The target is Centrosomal protein of 19 kDa from Stentor coeruleus, possibly a single domain of it.

Target sequence: MSKDFMPRRFGLKFEPPTIILEYKIPSKNKLYLHIMPMPELEPSHDPYDWLEILRKEHKPFLDAKVIEEDQILSLIEKLQDNLIGESMEGSEEGSEDHEDWVF

Starting nanobody (VHH), numbered sequentially along the chain: EVQLVESGGGLVQTGDSLRLSCAASGSISSNYQMAWFRQAPGKQRELVARVYSRGRTRYADFAKVRFTISRDTAKQTVYLQMSSLRPEDTAVYYCAVIVGVDSYWGQGTQVTVSS

All structures and binding outcomes here are computed, and none is measured.

The first variant, R58K/I98M, alters two binder loops. In CDR2, R58 lies against target E77, K78 and D81 and forms salt bridges with both acids, while I98 in CDR3 contacts target P43, S44 and I84. Predicted affinity turns out far lower than that of the starting design, which remains the parent. No reliable binding pose emerges. Lysine may be unable to span two carboxylates as arginine does, but the two mutations cannot be separated.

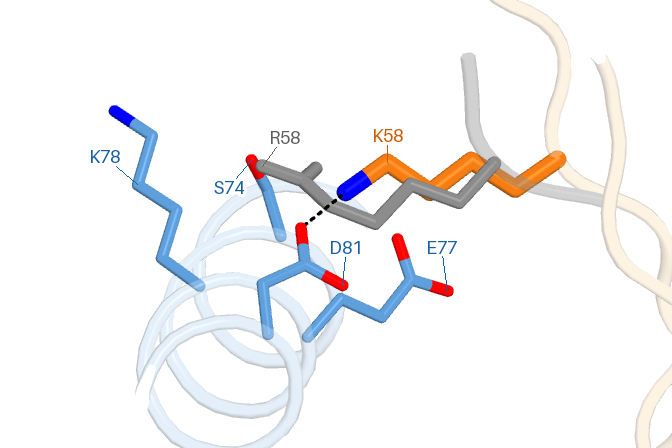
R58K near target S74, E77, K78 and D81, with the old side chain gray, the new one orange and target residues blue. Throughout, dashed lines are the polar contacts of just the one model drawn; only those that persist from model to model count as bonds in the text.

R58L changes that arginine alone, replacing the partner of target E77 and D81 with a hydrophobic residue. Modelled recognition of the target is poorer than in the parent, and the mutation is dropped. The binder's placement is uncertain, plausibly because leucine offers these acids neither charge nor hydrogen bonds.

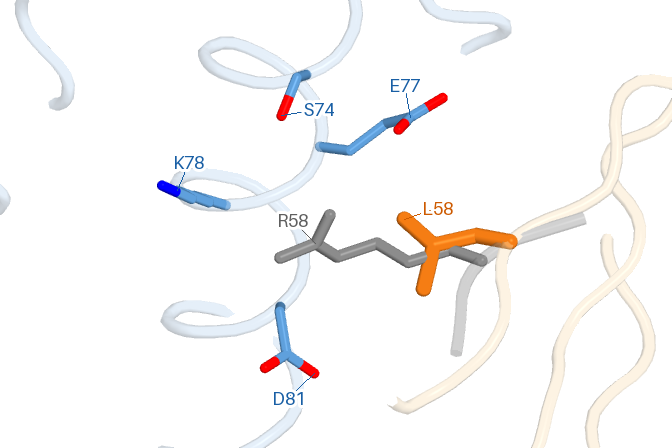
R58L with target S74, E77, K78 and D81.

Q33L replaces a CDR1 glutamine that rests on target S44 and hydrogen bonds to the backbone of P43 and S44. The variant is near parity in predicted affinity and is not retained. Leucine only grazes those residues, and binder G100 loses its main-chain pairing with target S44. These hydrogen bonds appear to contribute little on balance.

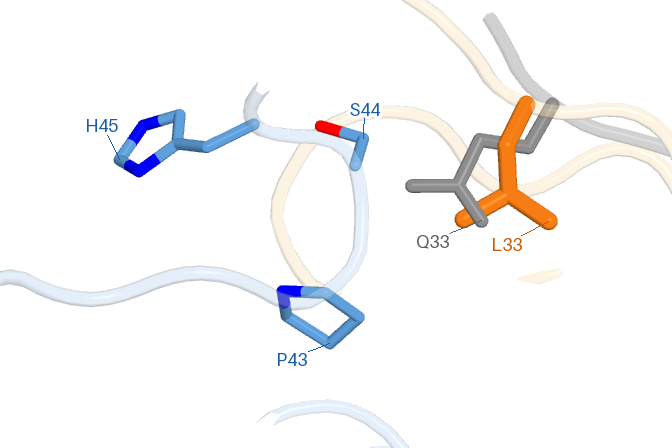
Q33L beside target P43, S44 and H45.

G100L adds a side chain to a CDR3 glycine whose backbone hydrogen bonds to both the main chain and the side chain of target S44. Predicted binding worsens sharply, and the parent stands. No dependable complex is obtained. Glycine probably permits a close approach or a loop conformation that leucine cannot.

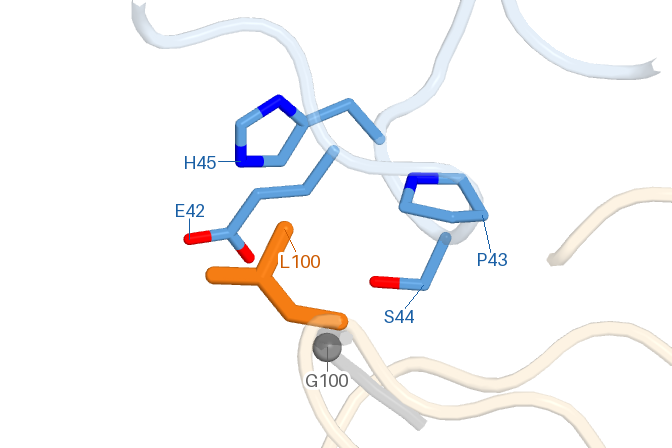
G100L laid onto the parent's pose, with target E42, P43, S44 and H45.

V101W enlarges the next CDR3 residue, which touches target E42. Computed affinity turns out far higher, and this variant becomes the parent. Tryptophan keeps the E42 contact and extends to target P43 and L83, suggesting that a longer side chain covers surface beyond the reach of valine. Binder R54 trades its salt bridge with target D46 for a backbone hydrogen bond and gains contact with target Y48. The improvement comes although binder I98 leaves target P43 and G100 loses its main-chain pairing with target S44.

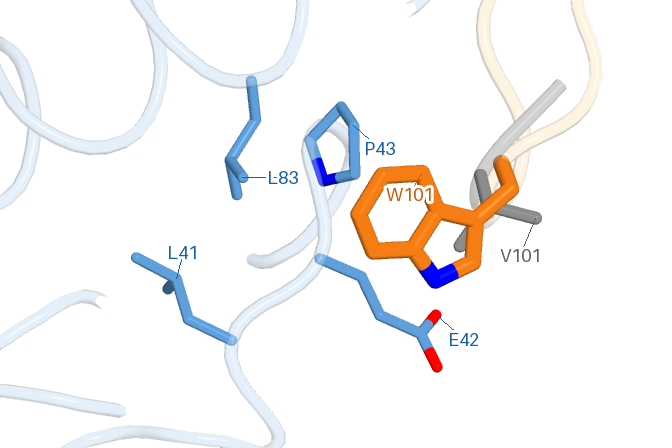
V101W among target L41, E42, P43 and L83.

G100L is next applied to the W101 parent, where the glycine backbone still hydrogen bonds to target S44. Predicted recognition is far poorer, so glycine stays. Again the binder cannot be placed with confidence. Since this parent already lacks the main-chain pairing, crowding or loop geometry is a likelier cause than loss of that particular bond.

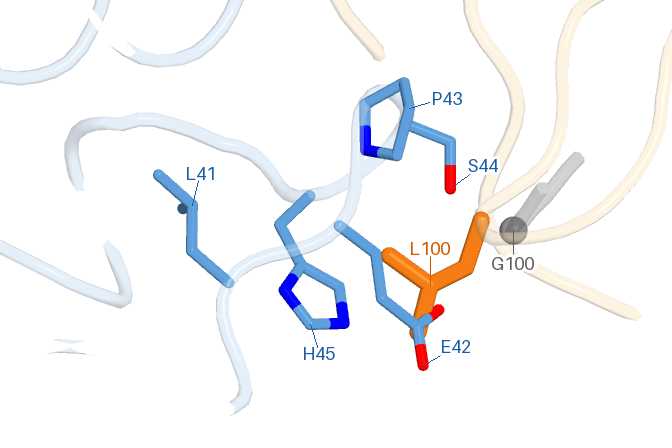
G100L superimposed on the W101 parent's pose, with target L41, E42, P43, S44 and H45.

R50Y/G100T changes the same glycine together with R50 in CDR2, which forms a salt bridge with target D81, hydrogen bonds to the E77 backbone and leans on I84. The variant shows a large loss in predicted affinity and is discarded. It has no well-defined pose. Tyrosine cannot replace the ion pair, and threonine may crowd the CDR3 loop, so either mutation could be responsible.

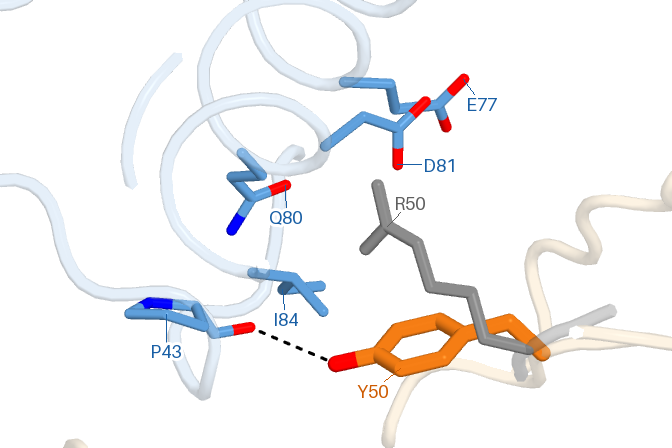
R50Y with target P43, E77, Q80, D81 and I84.

R50V/R56K/R58Y replaces three arginines facing an acidic target helix. R50 pairs with target D81, R58 with E77 and D81, and R56 with D70 and E77 while also touching L73. Modelled binding worsens greatly, leaving the parent in place. No trustworthy contacts can be assigned. Removing two positive charges and altering the shape of the third probably dismantles the salt-bridge network.

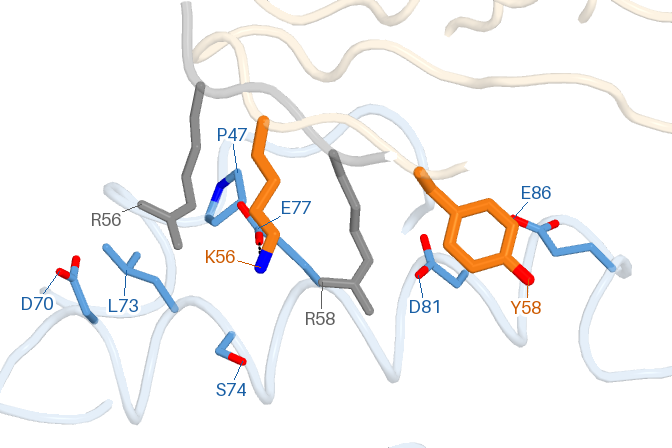
R58Y and R56K with target P47, D70, L73, S74, E77, D81 and E86.

Y52N/I98V shortens two side chains. Y52 in CDR2 contacts target D46, P47, E77 and Q80, hydrogen bonding to the last, and I98 sits against target S44 and I84. Predicted affinity turns out essentially unchanged, and the parent is kept. N52 merely brushes target P47, while V98 meets target P43. Binder Q33 gains target I84, R54 moves its salt bridge from target D49 to D46, and R58 loses its bridge to target E77. The new contacts may offset those lost.

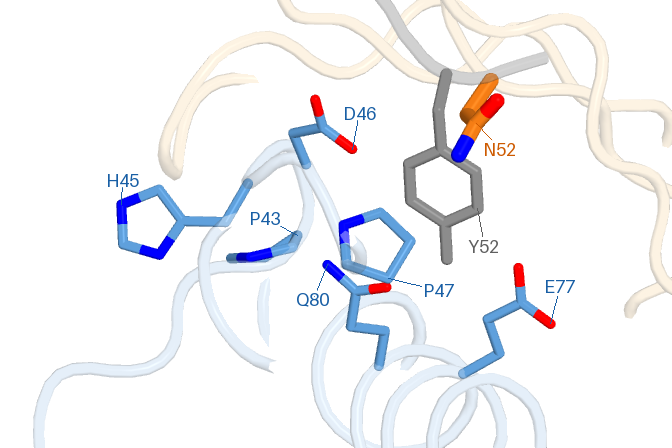
Y52N with target P43, H45, D46, P47, E77 and Q80.

Y52N/S53K/R54H combines the same tyrosine mutation with changes to two CDR2 neighbours. S53 and the R54 backbone hydrogen bond to target D46, and R54 also lies on target D46 and Y48 and pairs with D49. Recognition is predicted to be poorer than in the parent, and the variant is set aside. H54 hydrogen bonds to target D46 and keeps Y48, but N52 and K53 make only glancing contact. The D49 salt bridge and the bridge from binder R58 to target E77 both disappear. Because Y52N/I98V tolerates those losses, the cost may lie in a weaker hold on target D46.

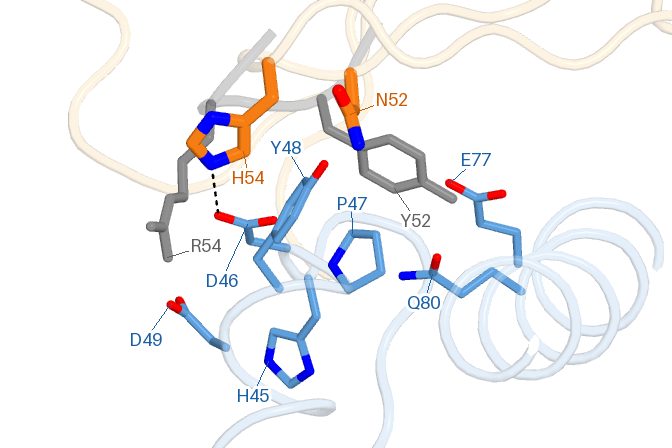
Y52N and R54H with target H45, D46, P47, Y48, D49, E77 and Q80.

N31S/W101K/S103A replaces the tryptophan covering target E42, P43 and L83, along with N31, which skims target S44, and S103, which has no persistent contact. Predicted affinity is roughly at parity, and none of the mutations is carried forward. K101 retains only target E42, A103 lightly touches target S87, and S31 has no stable partner. Binder I98 regains target P43, and G100 recovers its main-chain pairing with target S44. An aromatic ring at 101 thus seems dispensable in this combination, perhaps because a long cationic side chain suits E42 and the restored contacts compensate.

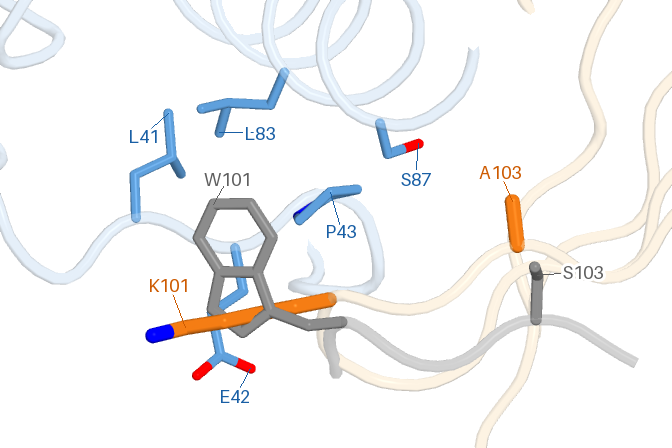
W101K and S103A with target L41, E42, P43, L83 and S87.

Y52L/R54K/R56K removes the ring contacting target D46, P47, E77 and Q80 and substitutes lysine for the arginines paired with target D49, D70 and E77. Computed binding worsens, and the parent is unchanged. The binder shifts position: K54 still pairs with target D49, but L52 lies on target P47 and Y48, and K56 contacts Y48 with no salt bridge. Binder R50 also loses target I84 and the E77 backbone. Conserving charge appears insufficient to hold the original arrangement, although the lost ring may contribute.

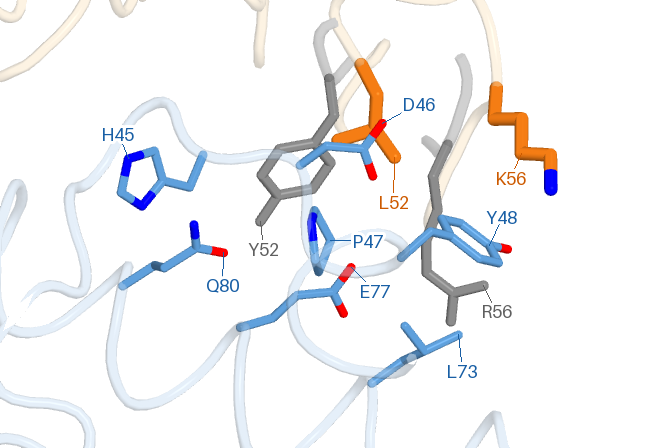
Y52L and R56K with target H45, D46, P47, Y48, L73, E77 and Q80.

N31M/R50F/Y52R alters the marginal contact with target S44 and exchanges the chemistry of two CDR2 sites, the arginine at target D81 and the aromatic ring at target P47 and Q80. Expected affinity turns out far lower, and the variant is rejected. No convincing pose is found. An arginine at 52 apparently cannot stand in for R50, though no single mutation is isolated.

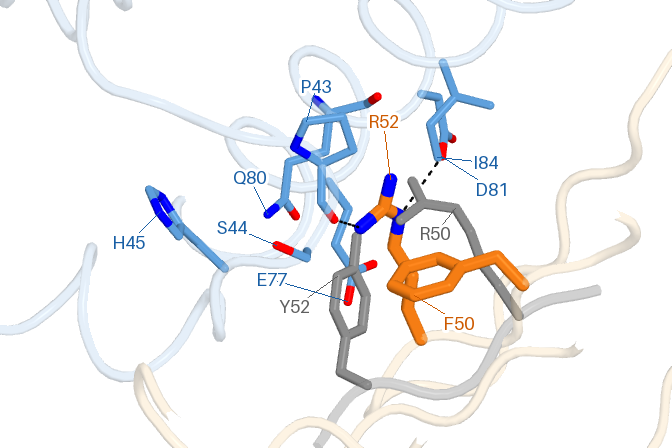
Y52R and R50F with target P43, S44, H45, E77, Q80, D81 and I84.

Q33P/Y52F replaces the glutamine that touches target S44 and bonds to the P43 backbone, and the tyrosine that hydrogen bonds to target Q80. Predicted recognition improves, making this variant the parent. P33 rests on target S44 and F52 on target P47 and E77, without either hydrogen bond. Binder I98 regains target P43, and G100 again pairs with the main chain of target S44. Proline may stiffen CDR1 and help seat the adjacent CDR3, but the gain belongs to the two mutations jointly.

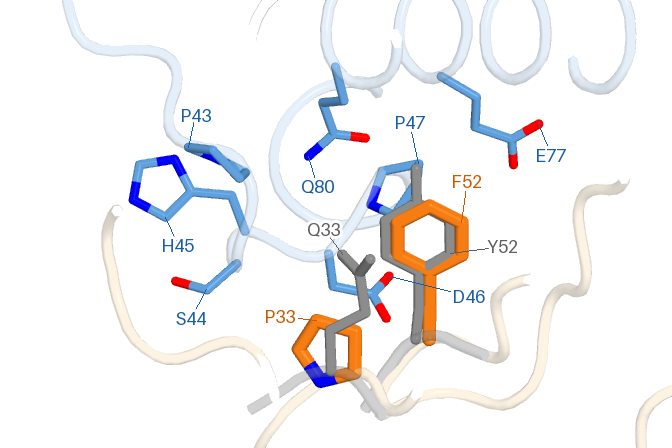
Y52F and Q33P with target P43, S44, H45, D46, P47, E77 and Q80.

Y32P/R50S/R56S changes Y32, which scarcely reaches target S44, and two arginines: R50, at target E77, D81 and I84, and R56, at target Y48, D70, L73 and E77. The variant suffers a large loss in predicted affinity and is not kept. Its binding mode is unresolved. Short, neutral serines probably leave the helix acids unpaired, and a second consecutive proline may distort CDR1.

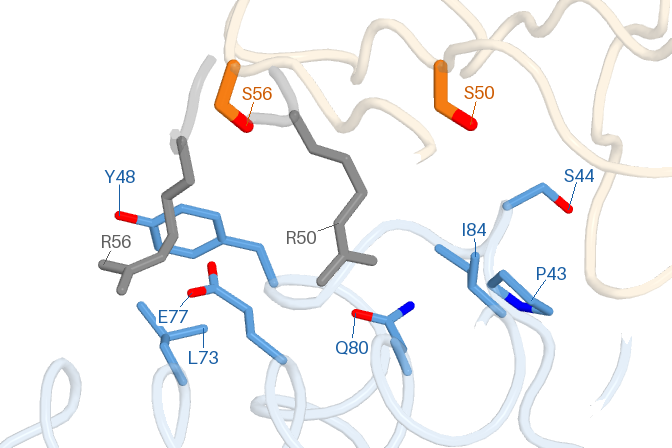
R56S and R50S with target P43, S44, Y48, L73, E77, Q80 and I84.

F52Y/S53H/S103A restores the hydroxyl to the ring on target P47 and E77, replaces the serine hydrogen bonded to target D46, and changes S103, which lacks a lasting contact. Predicted binding improves, and all three mutations are retained. Y52 recovers its packing and hydrogen bond with target Q80, while H53 and A103 only graze target D46 and M88, respectively. In the binder framework, F37 gains target E89, Q44 bonds to the backbone of target G90, and R45 exchanges packing on target M88 for a bond to its backbone. These contacts and Q80 may explain the gain, but the share of each mutation is unknown.

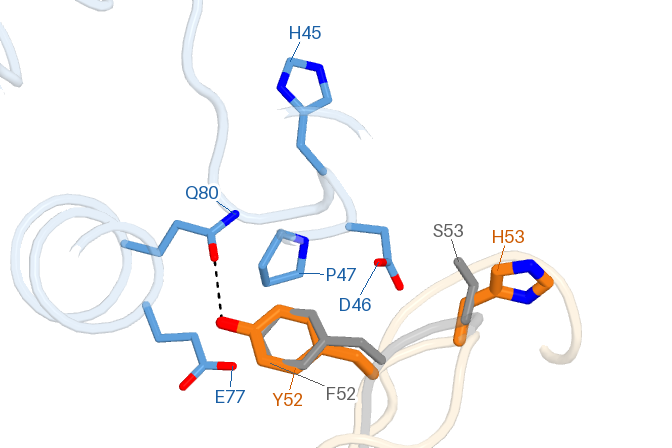
F52Y and S53H with target H45, D46, P47, E77 and Q80.

The best design overall carries Q33P/S53H/V101W/S103A. It has a confidently modelled interface and is predicted to bind far better than the starting nanobody.

Final sequence: EVQLVESGGGLVQTGDSLRLSCAASGSISSNYPMAWFRQAPGKQRELVARVYHRGRTRYADFAKVRFTISRDTAKQTVYLQMSSLRPEDTAVYYCAVIVGWDAYWGQGTQVTVSS

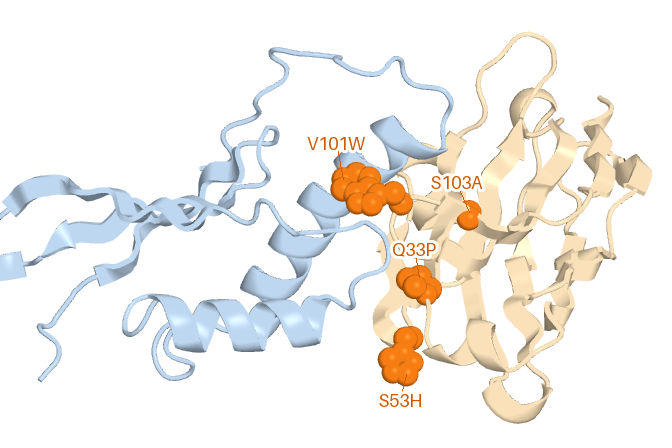
The final complex, with the target pale blue, the binder pale orange and side chains that differ from the start as orange spheres.

The predictions favor a binder that meets this target's acidic surface with CDR2 arginines: R50, R56 and R58 against the helix bearing target D70, E77 and D81, and R54 against target D46 and D49. Every variant that replaces any of them fares worse, even with lysine, although only R58 is changed alone. At binder position 52, an aromatic ring on target P47 and E77 features in every parent, but asparagine is tolerated alongside I98V.

Against the target loop from E42 to S44, the predictions favor glycine at binder position 100 and a long side chain at 101. Tryptophan there gives the only gain traceable to a single mutation, while lysine is comparable in one combination. Position 33 needs no side-chain hydrogen bond and accepts leucine or proline. Hydrophobic I98, F37 and L47 on the binder cover target I84 and M88 between them. The changes to avoid, on these predictions, are adding bulk at G100 and giving up the CDR2 arginines.